Mutating a minibinder against a bacterial CENP-V/GFA domain-containing protein

Target sequence: MTITARCHCGRTVMEVDAELPEKLTRCTCSLCSKRGHLFAYYRPDQFTVRQADSDAAYRWRSKQVANHFCSACGCDTYADSPAFDKDGSWDGKTRRIALNARLIDDFEAADWPVAVIDGKNLW

Starting minibinder, 73 residues: GFPEYLAWLREQVPEMMPNLSDEEKEKMAKRFAGRLIMMPPVLDDGEYSMEEAKAIGLEMIQRTREEMARAAQ

Here is the predicted structure of the unmutated complex.
């Protein structure tokens, strides 16, 4: 199954070779709480960026999390991050893609089940 | 880099928290690593130096030890 997601202006196009998760994720960490995206998590080998004409990334301090967005239209697109365990720990190597499911073609993310990860208190 | 920092945490946590099991020490080191990564930048998003990261790591470990000591009272 192939999922296609794109930003509002179409300059960023992403594909996922996997199904939607049973639930999307809303994280309450200091960054996610300000952006309001709904994440679908995938392994990097399931995820491909097909177009990235105006792709930009926000990174800070450790630089281990890359929060991508379209610099032309402002859409948050995806994050490339450590694959944190439920307790907020990281093995130092495993990566994870967090796709902003709001960008998925022909899909209403607001109608999908959502689980909350309490990032505010994990980190 | 970050692998070096995680290796350092794996050394520091056993020294500063010797009463934890080996499994707990490893999990705690990985949790402190996650906290450093997710810590907000507060006006400075520049990459950590190893010295700065280690100073933050020691502070996190000491704060956790103090919290655990208070919870045991």
């Amino acid at each position: 199954m192939t999922i296609t997601a794109r930003c509002h202006c179409g300059r960023t196009v992403m594909e996922v070779d996997a199904e939607l998760p049973e639930k999307l994720t809303r994280c309450t960490c200091s960054l996610c709480s300000k952006r309001g995206h709904l994440f679908a998590y995938y392994r990097p080998d399931q995820f491909t960026v097909r177009q990235a004409d105006s792709d930009a990334a926000y990174r800070w301090r450790s630089k281990q999390v890359a929060n991508h967005f379209c610099s032309a239209c402002g859409c948050d697109t995806y994050a490339d991050s450590p694959a944190f365990d439920k307790d907020g720990s990281w093995d130092g190597k495993t990566r994870r893609i967090a796709l902003n499911a709001r960008l998925i073609d022909d899909f209403e993310a607001a109608d999908w089940p959502v689980a909350v990860i309490d990032g505010k208190n994990l980190w | 880099g970050f692998p070096e920092y995680l290796a350092w945490l794996r050394e520091q946590v056993p020294e500063m928290m010797p009463n934890l099991s080996d499994e707990e020490k490893e999990k705690m080191a990985k949790r402190f690593a996650g906290r450093l990564i997710m810590m907000p930048p507060v006006l400075d998003d520049g990459e950590y130096s190893m010295e700065e990261a280690k100073a933050i790591g020691l502070e996190m470990i000491q704060r956790t030890r103090e919290e655990m000591a208070r919870a045991a009272q």

The site on this CENP-V/GFA domain consisted mostly of loops. The binder's second helix lay against an aromatic patch formed by target F84, W90 and W123, with D87 and S89 alongside. The binder loop that followed ran along target W60 to K63, making hydrogen bonds through its main chain. All structures and changes in binding described here came from computation, not experiment. At each step a mutation was compared with the template, the best design up to that point.

1. D45→Y was predicted to be damaging. Like the aspartate, tyrosine in this binder loop rested against target W60 and used its main chain to hydrogen-bond to R61 and K63. The unchanged contacts did not explain the decline, and the starting design remained the template.

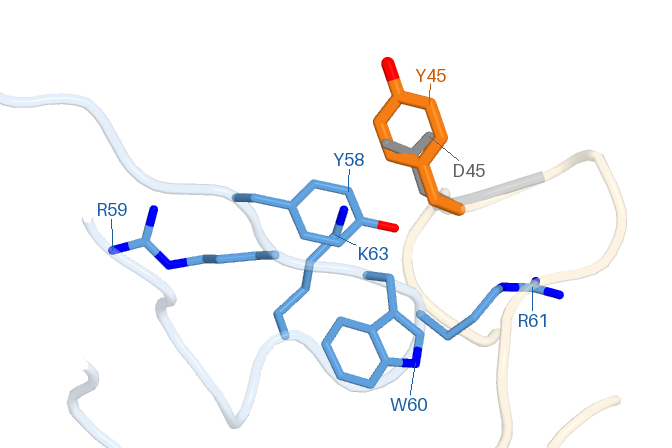
D45→Y near target W60, R61 and K63, with the old side chain in gray, the new one in orange and target residues in blue. The close-ups each come from a single predicted structure, whose polar contacts are dashed; the discussion ignores those that don't recur across predictions.

2. I37→H underperformed badly in silico and was discarded. The isoleucine, on the second helix, had nestled among target Q64, P82, F84 and W90, whereas the variant could not be placed reliably. A polar imidazole probably suited this largely hydrophobic pocket less well than a branched aliphatic group.

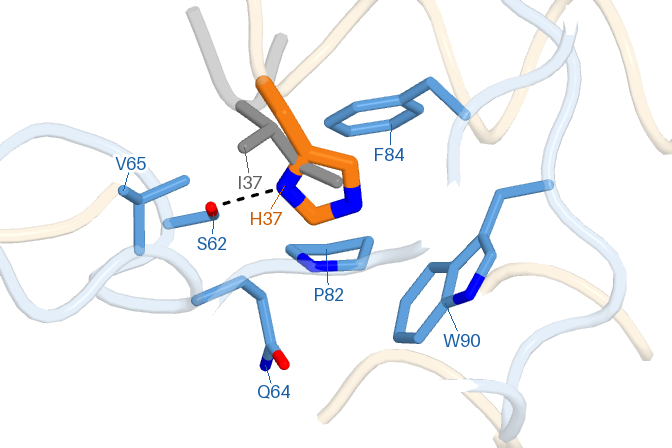
I37→H with target Q64, P82, F84 and W90.

3. R31→E made the modelled interaction much weaker and was rejected. From the same helix, arginine had lain against target D87 and S89 and donated a hydrogen bond to the D87 backbone. The variant's position was uncertain, but a glutamate side chain cannot supply that bond and would probably be repelled by the aspartate.

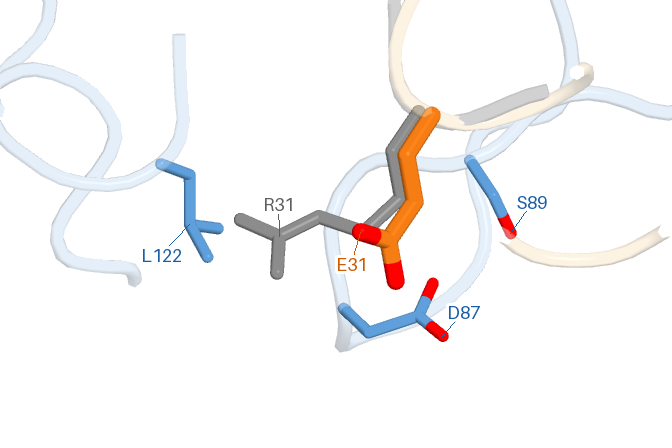
R31→E with target D87, S89 and L122.

4. P41→F was predicted to be highly damaging, so proline stayed. It had sat against target W60 and R61 early in the binder loop, and with phenylalanine no dependable arrangement emerged. The large ring may have been hard to accommodate, or the loop may have needed proline's restricted backbone.

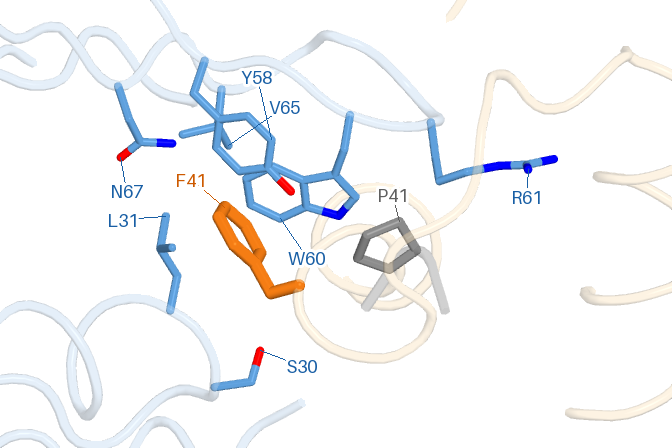
P41→F, laid onto the template's pose, near target Y58, W60 and R61.

5. D45→K outperformed the template in silico and replaced it. Lysine only grazed target R61, giving up the aspartate's contact with W60 and its main-chain bonds to R61 and K63. Binder D44 also lost its backbone hydrogen bond to R61. These losses offered no explanation for the gain, although together with step 1 they showed that preserving contacts was a poor guide at this position.

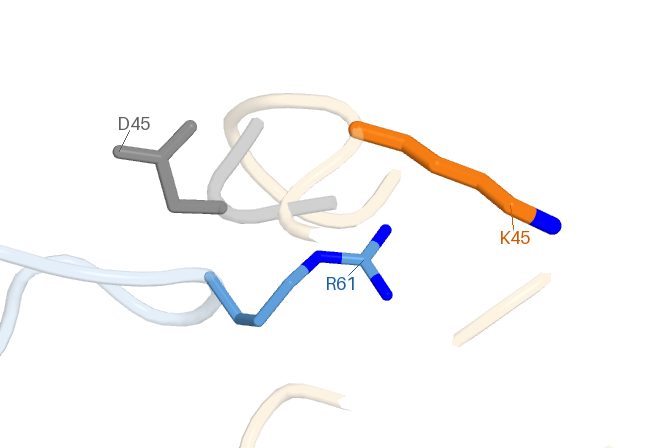
D45→K beside target R61, with the old binder laid onto the new pose.

6. K27→I weakened the modelled interaction sharply and was dropped. In the template, this lysine on the second helix lay against target D87 and formed a salt bridge with it. The variant had no trustworthy placement, plausibly because a short hydrocarbon cannot pair with a carboxylate.

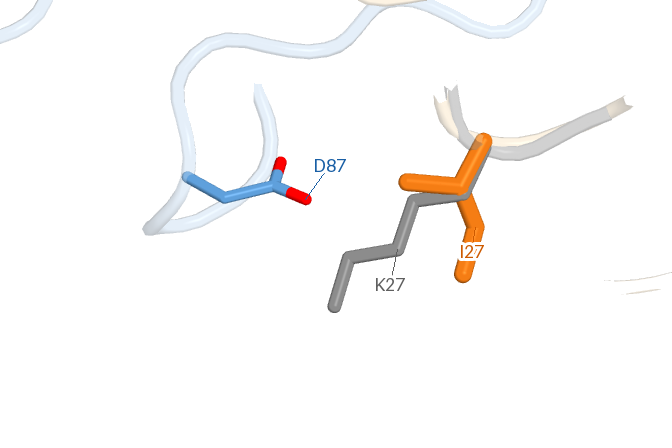
K27→I, laid onto the template's pose, beside target D87.

7. Y48→I fell far short of the template in silico and was not kept. The loop tyrosine had leaned on target R61 and S62 while sharing a main-chain hydrogen bond with R61. How the variant would sit was unclear. Isoleucine has the same backbone groups, so the flat ring may have been what held them in position.

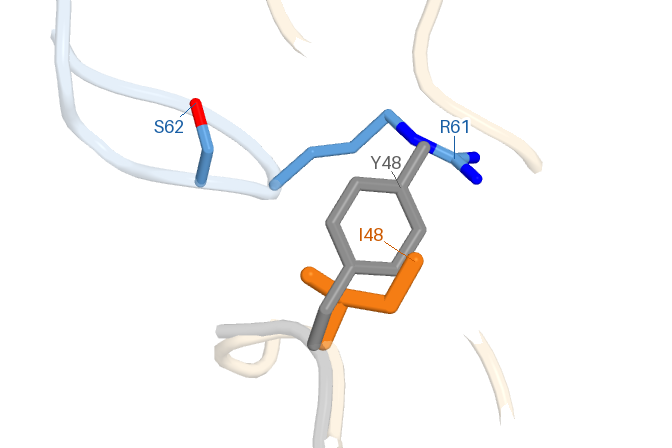
Y48→I with target R61 and S62.

8. P41→V was predicted to be severely damaging and was set aside. Valine is close to proline in size, yet no convincing complex replaced the one in which proline met target W60 and R61. Bulk alone therefore seemed an unlikely explanation for step 4.

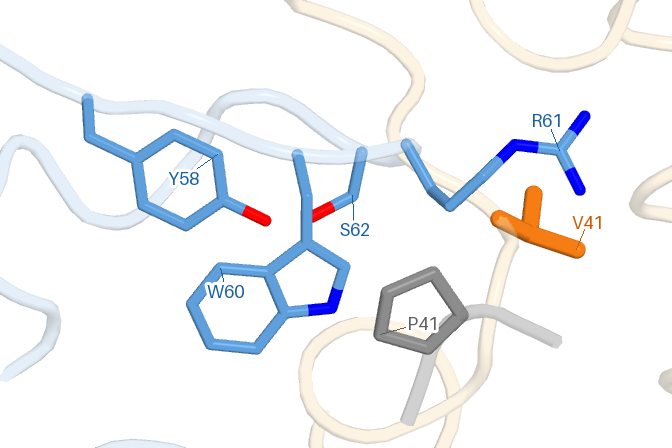
P41→V, laid onto the template's pose, near target W60, R61 and S62.

9. M38→F left the modelled interaction far weaker, and methionine was retained. From the end of the second helix it had reached target C29, W60, F84 and W123, while the variant's binding mode was unresolved. A flexible chain can probably thread between these aromatic residues in a way that a rigid ring cannot.

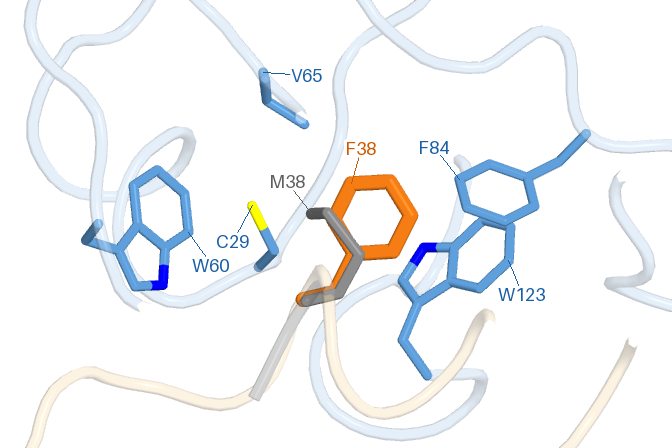
M38→F with target C29, W60, F84 and W123.

10. R35→F underperformed by a wide margin in silico and was abandoned. This arginine on the second helix had rested on target W123, but the variant could not be positioned with confidence. A cation can interact favorably with tryptophan, and an aromatic ring was apparently no substitute.

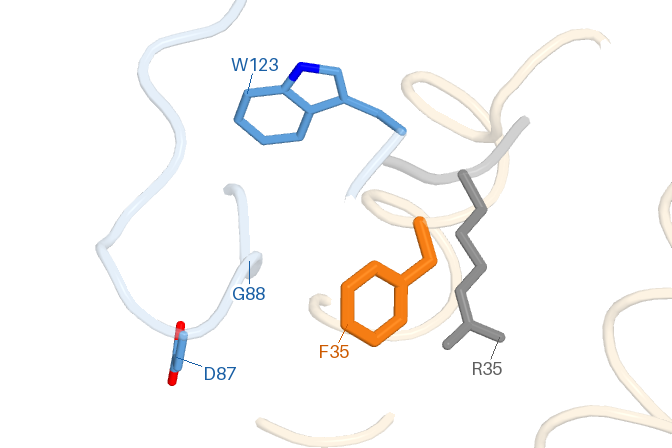
R35→F with target D87, G88 and W123.

11. P41→L was predicted to do substantial damage, leaving the template unchanged. Proline's contacts with target W60 and R61 again gave way to an uncertain complex. Since phenylalanine, valine and leucine all fared poorly, the likely requirement was proline's shape and its hold on the loop, beyond simple hydrophobicity.

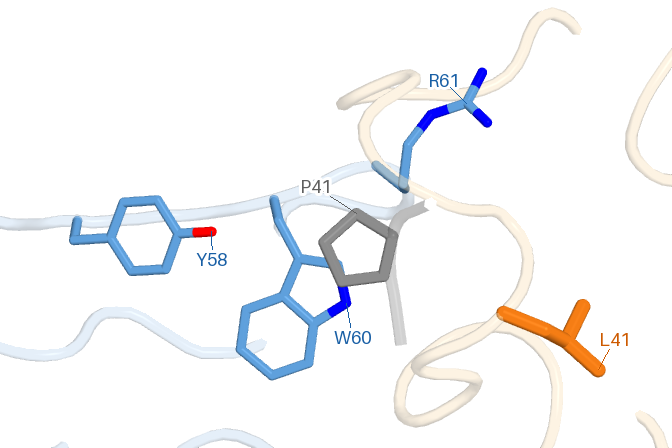
P41→L, laid onto the template's pose, near target Y58, W60 and R61.

12. G46→N made the modelled interaction considerably weaker and was rejected. The loop glycine had offered a main-chain hydrogen bond to target R61. Asparagine also bonded to R61, and it added a bond to the R59 backbone and contact with W60. However, binder Y48 lost its main-chain bond to R61, and E52 in the third helix lost its salt bridge to that residue. The local gains seemingly came at the cost of a disturbed loop.

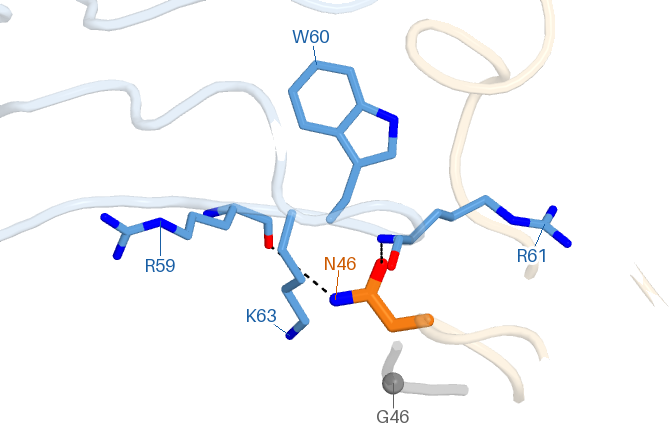
G46→N with target R59, W60, R61 and K63.

13. D44→Q did much worse than the template in silico and was not adopted. The loop aspartate had formed a salt bridge with target R61, and the variant lacked a reliable fit. Glutamine can hydrogen-bond but is neutral, which suggested that the negative charge mattered.

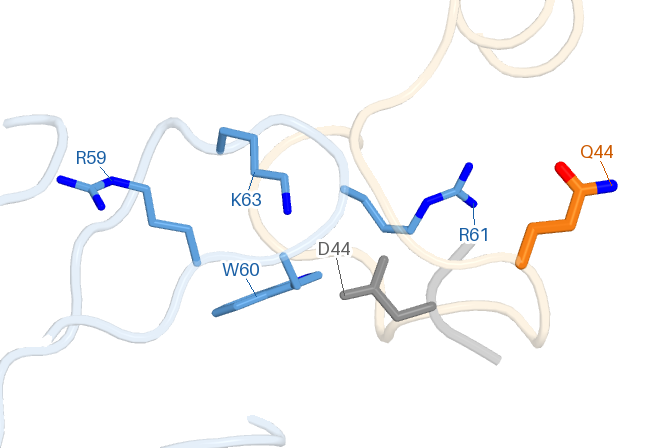
D44→Q, laid onto the template's pose, near target W60, R61 and K63.

14. K30→N was predicted to be advantageous and joined K45 in the new template. On the second helix, asparagine kept the lysine's contacts with target S89 and W90 and its main-chain bond to W90, but no longer touched D91. Binder R10, in the first helix, gained a hydrogen bond to the D91 backbone, while R31 lost contact with S89. The shorter side chain may have made room for R10.

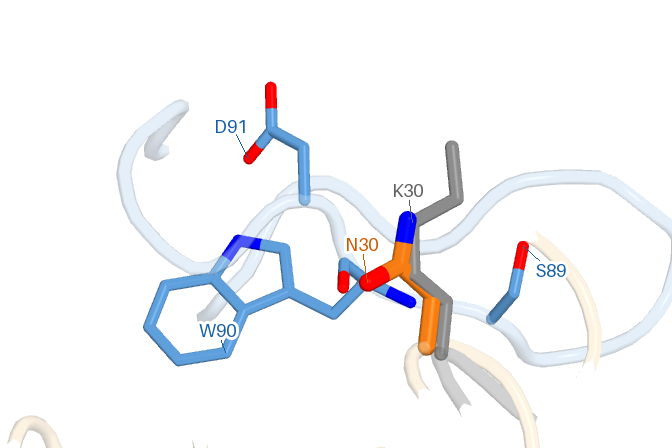
K30→N with target S89, W90 and D91.

15. G34→S was predicted to be strongly damaging, so glycine remained. It had lain in the second helix, just brushing target F84, G88 and W123, and the serine variant yielded no credible arrangement. The helix probably approached too closely here to admit even a small side chain.

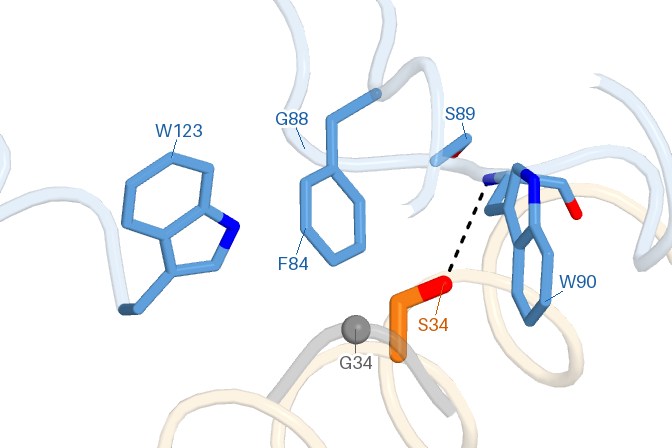
G34→S with target F84, G88 and W123.

16. N30→M greatly weakened the modelled interaction, and asparagine was kept. Methionine touched target S89, W90 and, like the original lysine, D91, but lost the main-chain bond to W90. Binder K27 gained a hydrogen bond to S89, and R31 regained contact with it. Against this, hydrogen bonds from binder R10, R31 and Y48 to the backbones of D91, L122 and R61, respectively, disappeared. A long side chain again seemed to exclude R10, and this nonpolar one apparently unsettled the wider interface too.

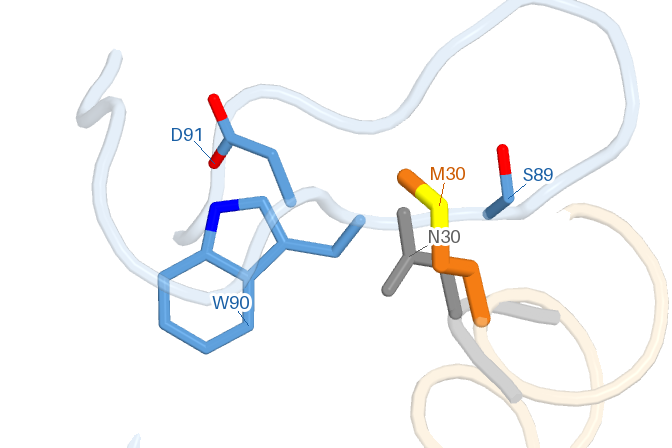
N30→M with target S89, W90 and D91.

17. R35→M underperformed in silico and was discarded. Methionine preserved the arginine's contact with target W123, but binder R31 no longer lay against D87. The predicted penalty was smaller than with phenylalanine, suggesting that a long, flexible chain filled part of arginine's role and that its charged tip also helped.

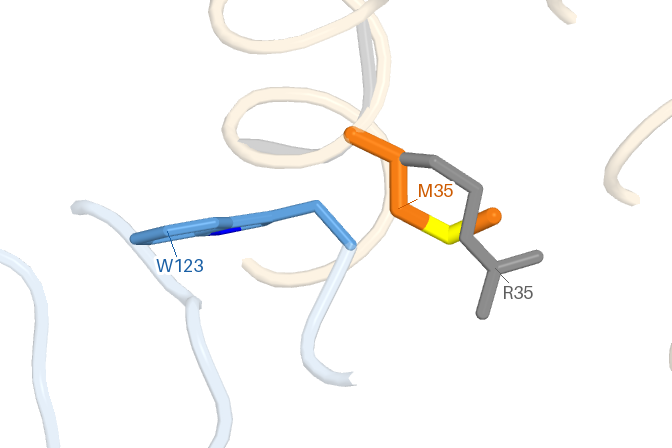
R35→M beside target W123.

18. Y48→R was predicted to be very damaging and was not carried forward. Tyrosine's contacts with target R61 and S62 had no dependable counterpart in the variant. Repulsion from R61 may have contributed, but neutral isoleucine had also fared badly, so loss of the tyrosine ring was the simpler inference.

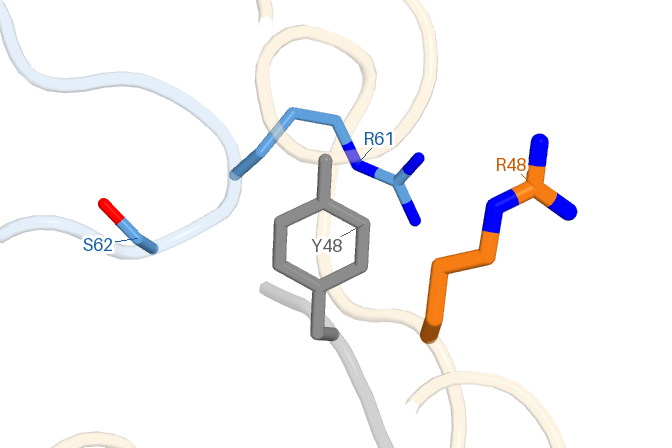
Y48→R, laid onto the template's pose, near target R61 and S62.

The best design overall carried K30→N + D45→K and far outperformed the starting minibinder in silico, with a confidently modelled interface.

Final sequence: GFPEYLAWLREQVPEMMPNLSDEEKEKMANRFAGRLIMMPPVLDKGEYSMEEAKAIGLEMIQRTREEMARAAQ

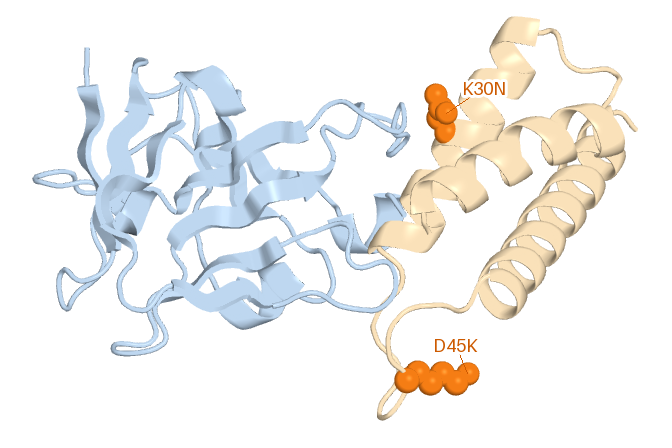
The final complex, with the target in pale blue, the binder in pale orange and the side chains that differ from the start as orange spheres.

Against the target's aromatic patch, the predictions favored a closely fitted helix: aliphatic I37 at P82, F84 and W90, flexible M38 among W60, F84 and W123, arginine at 35 against W123, and no side chain at 34. Target D87 was best met by the positive charges of binder K27 and R31. Short, polar N30 was preferred beside target S89 and W90, with binder R10 reaching the D91 backbone.

Along target W60 to K63, the predictions favored a loop with proline at 41, glycine at 46 and tyrosine at 48, and with acidic D44 near R61, the target residue that also paired with binder E52. Lysine was preferred at 45, for reasons the contacts left open. The changes to avoid were rings at 35, 37, 38 or 45, methionine at 30, added bulk at either glycine, replacement of P41 or Y48, and removal or reversal of the charges facing target D87 and R61.